# Mutating a minibinder against a bacterial nucleotidyltransferase domain-containing protein

The target was a bacterial nucleotidyltransferase domain-containing protein.

Target sequence: MLSRQEVIDRLSALKPVLTENYGLMNLGLFGSYARNEQTAGSDIDLLVEIDTPDFNRLAGILIFLEEQFPVKIDLVRKRDTMREKFLTRIEKEIVYV

Starting binder sequence: GRAERLREAEETVRYAFAMARYLNVNARIAARDGGPDDLAFLPEVRAEIERKLREAMRLAGSRAEVEELYRRQAPSKEPEDVETLGRILAQVQ

Predicted structure:
Amino acid sequence: MLSRQEVIDRLSALKPVLTENYGLMNLGLFGSYARNEQTAGSDIDLLVEIDTPDFNRLAGILIFLEEQFPVKIDLVRKRDTMREKFLTRIEKEIVYV
Amino acid sequence: GRAERLREAEETVRYAFAMARYLNVNARIAARDGGPDDLAFLPEVRAEIERKLREAMRLAGSRAEVEELYRRQAPSKEPEDVETLGRILAQVQ
């Protein structure tokens, strides 16, 4: 089972590749890994912002990250129309890399 | 040629599985914390999956070939994503 810090360190190392290849502008970890409450079946929950977003870039990020981690990746793209309730809820736990 | 198009179709089906995962994740968030804007977004994701499946059919030459690619990839995917993509594949024309 990956530790919270191992996930953060790996995401930080991967961010430049994600920026270069998929236009990633921001990457935040939330959910159980961010709270250090993960179990063996826990997903890695990620909030992403993408420059000039499209579905190809989004799918590319997901496929790439699933190759880098032994656990399921749950990806959420930050959108202008995204509900403030969700953003407010994860704000208290999110770790940006 | 045909070998290249089949490789592209396989990649396109892999892409469709990734988008099915994205759809399922965002549907759960919308159910918990979302609203009307999130509900409008989910059909856009579904439409993208449909477009990619049609593209895969064009590349592979038939629905049957795409169904085979889907079946070959399914064991490595989450059950809920397999179900989502399978349902969409059955409906797309």
């Amino acid at each position: 089972m990956l530790s919270r810090q191992e996930v953060i360190d790996r995401l930080s190392a991967l961010k430049p590749v994600l920026t270069e290849n998929y236009g990633l502008m921001n990457l935040g970890l939330f959910g159980s890994y961010a709270r250090n409450e993960q179990t063996a079946g826990s997903d890695i929950d990620l909030l992403v912002e993408i420059d000039t977003p499209d579905f190809n870039r989004l799918a590319g990020i997901l496929i790439f990250l699933e190759e880098q981690f032994p656990v399921k990746i749950d990806l959420v793209r930050k959108r202008d129309t995204m509900r403030e309730k969700f953003l407010t809820r994860i704000e208290k736990e999110i770790v940006y890399v | 040629g045909r070998a290249e198009r089949l490789r592209e179709a396989e990649e396109t089906v892999r892409y469709a599985f990734a988008m099915a995962r994205y759809l399922n994740v965002n549907a759960r968030i919308a159910a918990r914390d979302g609203g009307p804007d999130d509900l409008a977004f989910l059909p856009e994701v579904r439409a993208e999956i449909e477009r990619k499946l049609r593209e895969a059919m064009r590349l592979a030459g038939s629905r049957a070939e795409v169904e085979e690619l889907y079946r070959r990839q399914a064991p490595s995917k989450e059950p809920e994503d397999v179900e989502t993509l399978g349902r969409i594949l059955a409906q797309v024309q």

All structures and binding outcomes here were predicted by a computer model, not measured.

## Variant 1: A18T and Y22K

Against the target, the A18T and Y22K variant was predicted to perform far worse than the starting design. On binder helix 1, Ala18 had nestled against the target's Ala59, Leu62 and Ile63, and Tyr22 against its Leu58 and Leu75. The binder now sat differently: Thr18 had no stable partner, while Lys22 lay against target Phe55 and Ala59 and hydrogen-bonded to Asn56.

Added polarity probably suited this hydrophobic patch poorly, though neither mutation was tested alone. The starting sequence remained the working design.

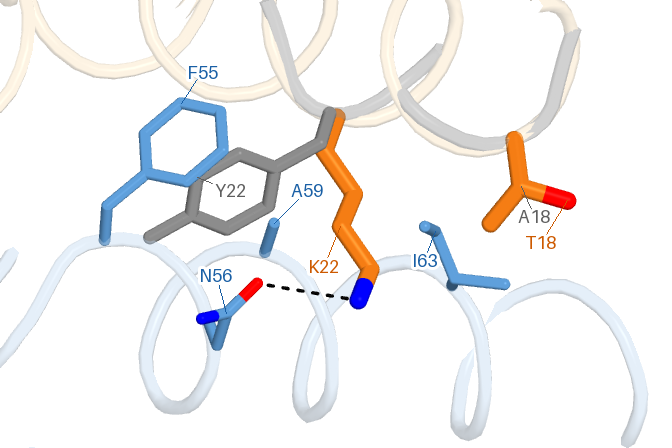
A18T and Y22K near target Phe55, Asn56, Ala59 and Ile63, with the old binder laid onto the new pose, old side chains in gray, new ones in orange and target residues in blue. Throughout, dashed lines are the polar contacts of just the one model drawn; the description keeps to bonds found in a majority of the models.

## Variant 2: A18F and Y22R

The predicted consequence of A18F with Y22R was greatly weakened binding. The hydrophobic contacts of binder Ala18 and Tyr22 gave way to a complex that could not be modelled reliably. Phenylalanine may have overfilled the alanine's space, or arginine may have brought charge among the target's leucines. Both mutations were dropped.

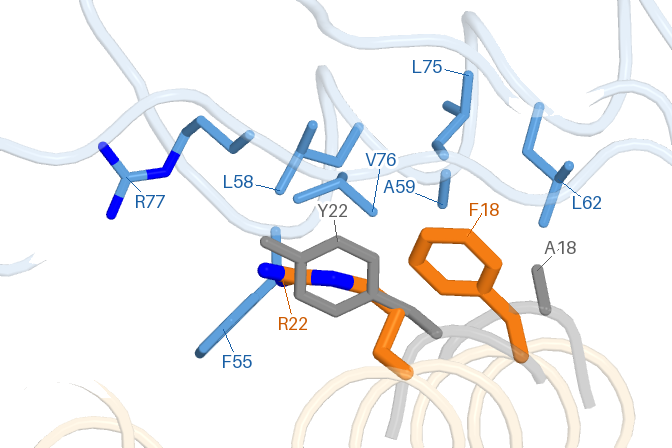
A18F and Y22R, with target residues including Leu58, Ala59, Leu62 and Leu75.

## Variant 3: I29L

Upon I29L, the complex was predicted to form about as readily as before. Ile29, on binder helix 1, had rested on target Val76 and Phe86, whereas leucine only grazed Val76. Binder Arg32 and Asp33 lost contacts with target Arg89, and binder Pro36 replaced Asp33 against target Phe86, perhaps compensating. The working design kept Ile29.

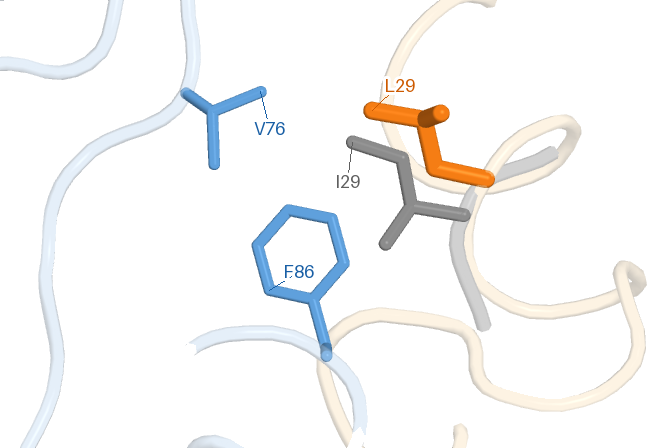
I29L beside target Val76 and Phe86.

## Variant 4: D37E and E78P

What D37E and E78P did to predicted binding was leave it essentially as it was. On binder helix 2, Glu37 kept the aspartate's contact with target Thr81 and added a salt bridge to Arg83. In a binder loop, Pro78 touched target Lys72, as glutamate had. Exposed salt bridges often contribute little because water competes for both charges, which may have applied here. Neither mutation was kept.

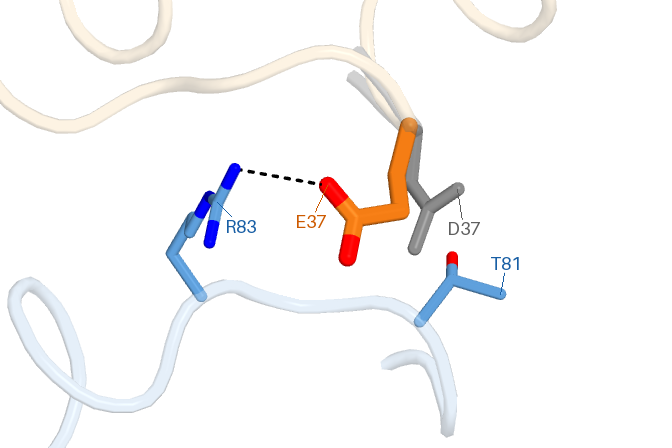
D37E with target Thr81 and Arg83.

## Variant 5: M19R

The bottom line on M19R was far poorer predicted binding. Met19, on binder helix 1, had lain against target Phe55 and Ala59; with arginine, the binder had no dependable placement. Both side chains are long and flexible, but arginine ends in a charge that was probably costly to bury on this nonpolar surface. Met19 stayed.

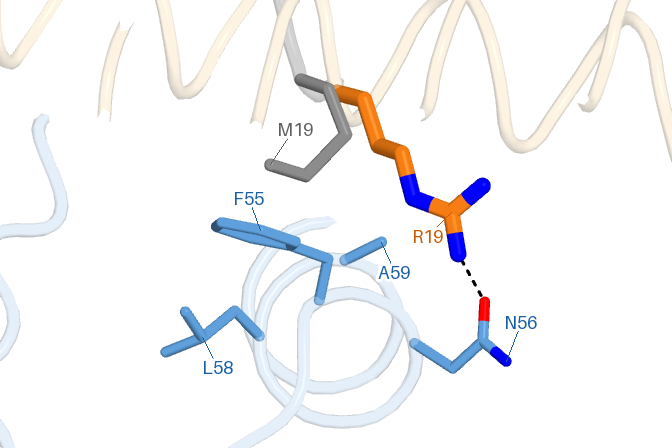
M19R near target Phe55, Asn56, Leu58 and Ala59.

## Variant 6: M19Y and G34L

The M19Y and G34L variant performed worse than the working design in the prediction. Binder Tyr19 retained methionine's contacts with target Phe55 and Ala59 and added hydrogen bonds to the backbone of Phe55 and Asn56. In a binder loop, Leu34 only brushed target Arg83, like the glycine before it. Binder Arg21 and Arg32 lost their packing against target Lys72 and Arg89, respectively.

Tyrosine's bulk or the loss of a flexible glycine could have outweighed the new hydrogen bonds. The pair was discarded.

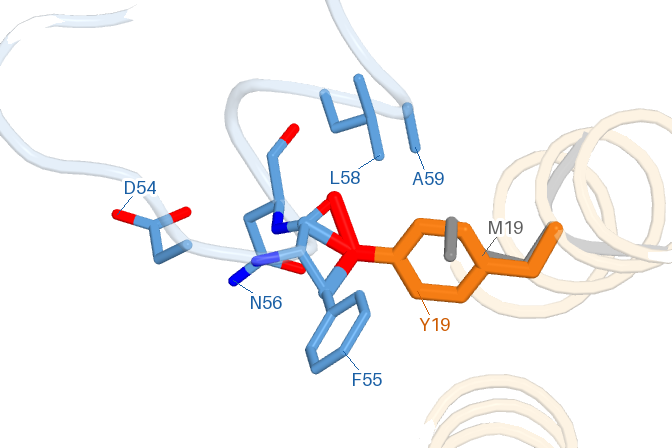
M19Y among target Asp54, Phe55, Asn56, Leu58 and Ala59.

## Variant 7: I29Y and E78S

The computed consequence of I29Y with E78S was preserved binding. Binder Tyr29 kept isoleucine's contacts with target Val76 and Phe86, reached Phe30 and hydrogen-bonded to Asp45. Meanwhile, binder Ser78 scarcely reached target Lys72, which glutamate had lain against, and binder Arg32 stopped packing against target Arg89. Gains and losses may have cancelled, or all been small. Neither mutation was carried forward.

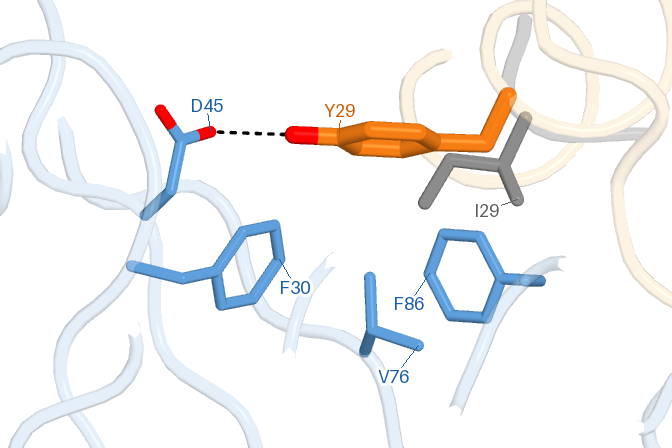
I29Y with target Phe30, Asp45, Val76 and Phe86.

## Variant 8: F41Y

Upon F41Y, the complex was predicted to form more readily. Phe41, on binder helix 2, had leaned on target Arg79, and tyrosine contacted both Arg79 and Phe55. Nearby, the backbone of binder Gly34 gained a hydrogen bond to target Arg83, and binder Asp38 gained one to that residue's backbone.

Tyrosine keeps the aromatic ring and adds a polar tip, which plausibly suited a site between a hydrophobic residue and a charged one. F41Y entered the working design.

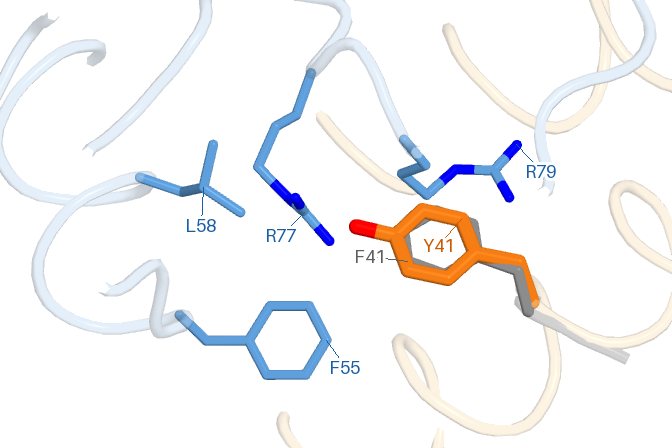
F41Y beside target Phe55, Leu58, Arg77 and Arg79.

## Variant 9: Y22Q and D37T

Y22Q and D37T left modelled binding about level with the new working design. Binder Gln22 still touched target Leu58 and exchanged tyrosine's packing against Leu75 for a hydrogen bond to its backbone. Binder Asn26 switched from that backbone to target Arg79, and binder Ala18 lost target Leu62. Binder Thr37 only skimmed target Thr81, the aspartate's former partner, along with Met82 and Arg83.

A ring at position 22 was thus dispensable in this pairing, perhaps because the new hydrogen bond compensated. Neither mutation was retained.

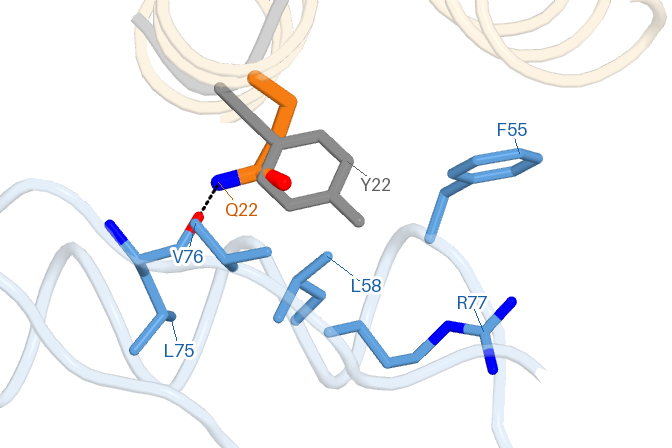
Y22Q with target Phe55, Leu58, Leu75, Val76 and Arg77.

## Variant 10: Y22W

For Y22W, the bottom line was much poorer predicted binding. Binder Trp22 kept tyrosine's partners, target Leu58 and Leu75, and added Phe55 and Ala59. Its neighbours on helix 1 lost contacts, however: Ala18 with target Leu62, Arg21 its salt bridge to target Asp74, and Asn26 its bond to the target's Leu75 backbone.

The larger ring may have wedged the helix out of position, so touching more of the target did not mean fitting it better. Tyr22 stayed.

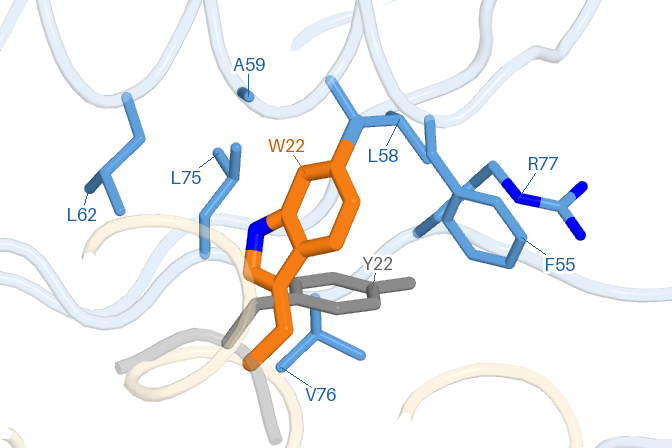
Y22W among target residues including Phe55, Leu58, Ala59, Leu62 and Leu75.

## Variant 11: V45I

Against the target, the V45I variant was predicted to perform on par with the working design. On binder helix 2, isoleucine met target Phe55 just as valine had, suggesting room for an extra carbon. Binder Asn26 again lost its hydrogen bond to the target's Leu75 backbone, so that loss alone was unlikely to explain the Y22W result. Val45 was kept.

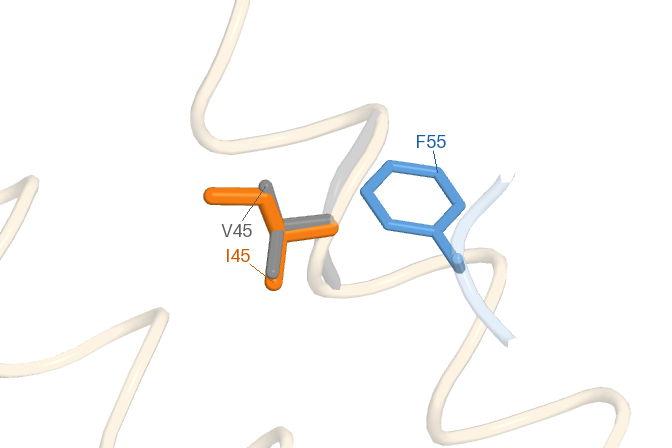
V45I next to target Phe55.

## Variant 12: V25A and I29Y

The consequence of V25A with I29Y was essentially unchanged predicted binding. On binder helix 1, Ala25 maintained valine's contact with target Asp74. Binder Tyr29 again added target Phe30 and a hydrogen bond to Asp45 to the existing Val76 and Phe86 contacts, while binder Asp33 lost target Lys85. Tyrosine's longer reach had brought no clear benefit in either pairing, and both mutations were set aside.

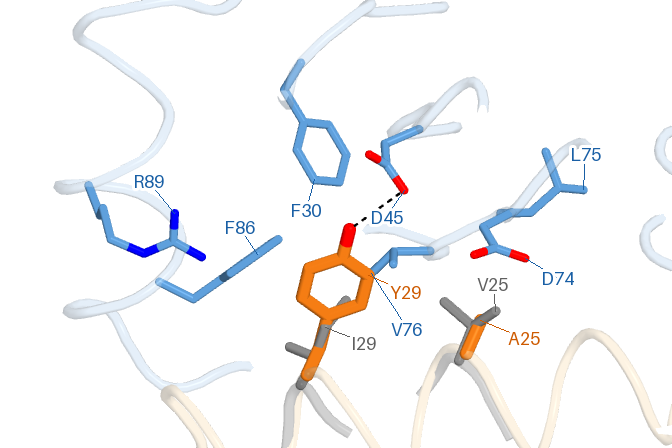
V25A and I29Y, with target residues including Phe30, Asp45, Asp74, Val76 and Phe86.

## Variant 13: M19L and R21H

With M19L and R21H, the complex was expected to form more readily. Binder Leu19 preserved methionine's packing against target Phe55 and Ala59. Arg21, also on binder helix 1, had formed salt bridges with target Glu66 and Asp74 but pressed against the positively charged Lys72. Histidine gave up the salt bridges and the Lys72 contact, hydrogen-bonded to Asp74, and retained both packing against Leu62 and a bond to the Ile73 backbone. Binder Tyr15 also gained contact with target Gly60.

Relief of charge repulsion may have helped, as may leucine's lower flexibility, but their contributions could not be separated. Both mutations joined F41Y in the working design.

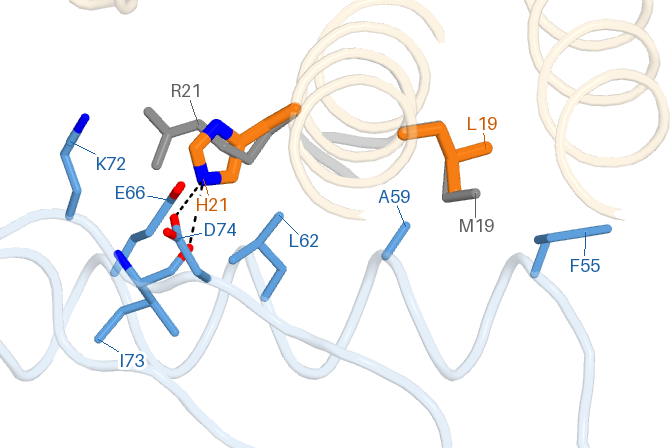
M19L and R21H with target Phe55, Ala59, Leu62, Glu66, Lys72, Ile73 and Asp74.

## Variant 14: V45Y

What V45Y did to predicted binding was weaken it sharply. Binder Tyr45 touched target Phe55 as valine had, but Tyr41, a helical turn away, lost its own contact with Phe55. Binder Asp37 parted from target Thr81, and binder Asn26 from the target's Leu75 backbone, although binder His21 gained packing against target Asp74. Since isoleucine had been tolerated, the much larger ring probably crowded this site. The mutation was rejected.

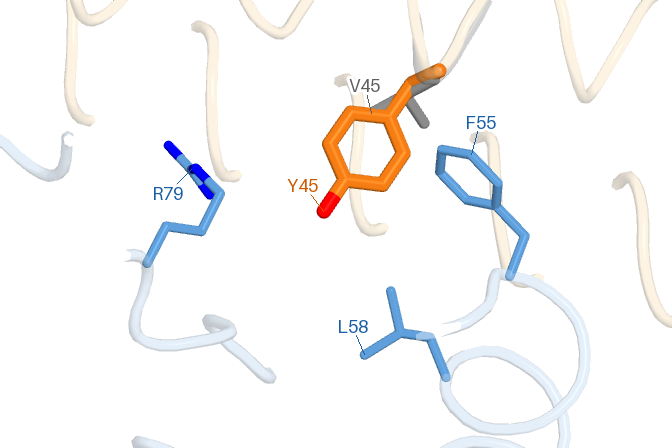
V45Y near target Phe55, Leu58 and Arg79.

## Variant 15: R32K

The bottom line on R32K was that computed binding was largely unaffected. Arg32, on binder helix 1, had rested against target Arg89 despite their like charges. Lysine lost the packing but left a positive charge nearby, so this variant did not test whether removing the repulsion would help. Arg32 remained.

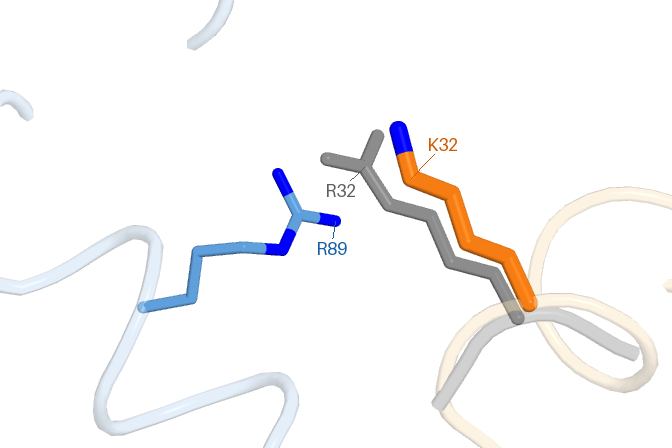
R32K beside target Arg89.

## Variant 16: Y22E

The Y22E variant was predicted to perform worse than the working design. Binder Glu22 kept tyrosine's contact with target Leu58 but lost Leu75. Binder Asn26 moved from the target's Leu75 backbone to its Arg79, and binder Asp38 lost its bond to the target's Arg83 backbone.

Glutamate resembles glutamine in size, but it is charged and cannot donate a hydrogen bond to a backbone carbonyl. That could explain why the Gln22 variant had held level. Tyr22 was retained.

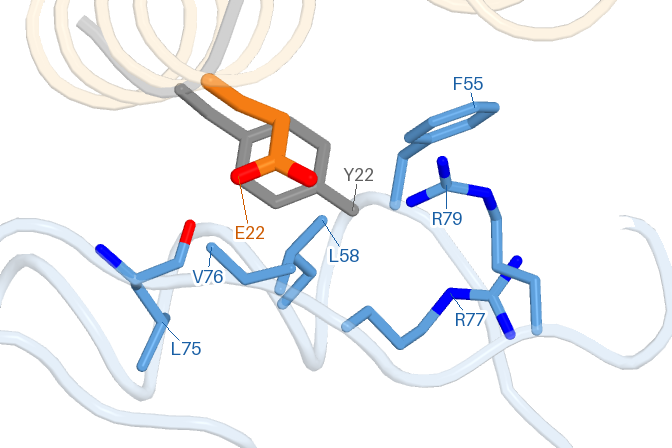
Y22E among target Phe55, Leu58, Leu75, Val76, Arg77 and Arg79.

## Variant 17: R14L

The modelled consequence of R14L was preserved binding. On binder helix 1, both arginine and leucine lay against target Ile63, suggesting that this contact needed some hydrocarbon surface and no particular charge. The mutation was not adopted.

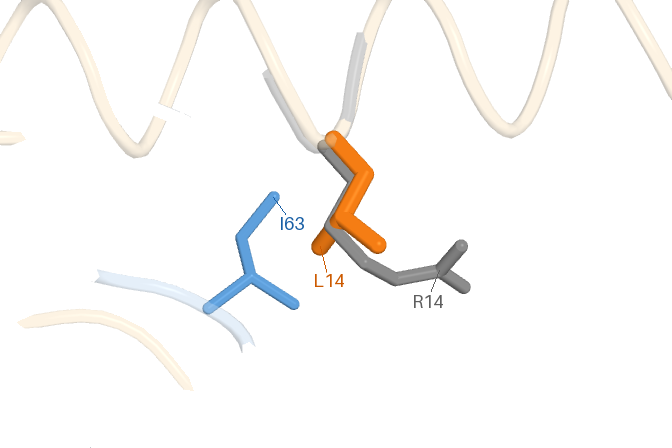
R14L next to target Ile63.

## The final design and what the target wants

The best design was variant 13, which carried M19L, R21H and F41Y. It was predicted to bind far better than the starting design, with a confidently modelled interface.

Final binder sequence: GRAERLREAEETVRYAFALAHYLNVNARIAARDGGPDDLAYLPEVRAEIERKLREAMRLAGSRAEVEELYRRQAPSKEPEDVETLGRILAQVQ

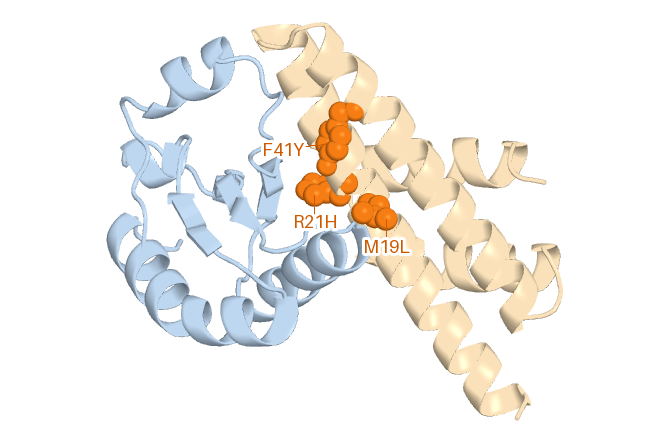
The whole final complex, with the target in pale blue, the binder in pale orange and the M19L, R21H and F41Y side chains as orange spheres.

The predictions favored a binder whose helix 1 fitted closely over the target's hydrophobic Phe55, Leu58, Ala59, Leu62, Ile63 and Leu75. That meant a small alanine at position 18, a nonpolar leucine or methionine at 19, and tyrosine at 22, where glutamine was tolerated in one pairing. The case for Ala18 was less certain, since it was only mutated together with Tyr22. Beside this patch, binder His21, favored together with Leu19, hydrogen-bonded to the target strand at Ile73 and Asp74.

On helix 2, the predictions favored tyrosine at 41, spanning target Phe55 and Arg79, with a compact valine or isoleucine at 45. Binder positions 14, 25, 29, 32, 37 and 78 accepted the substitutions tried without clear gain.

The changes to avoid, according to the predictions, were charge on the hydrophobic patch, as with Arg19, Glu22 and probably Lys22 or Arg22, and excess bulk, as with Trp22 or Tyr45, which kept their own contacts while their neighbours lost theirs.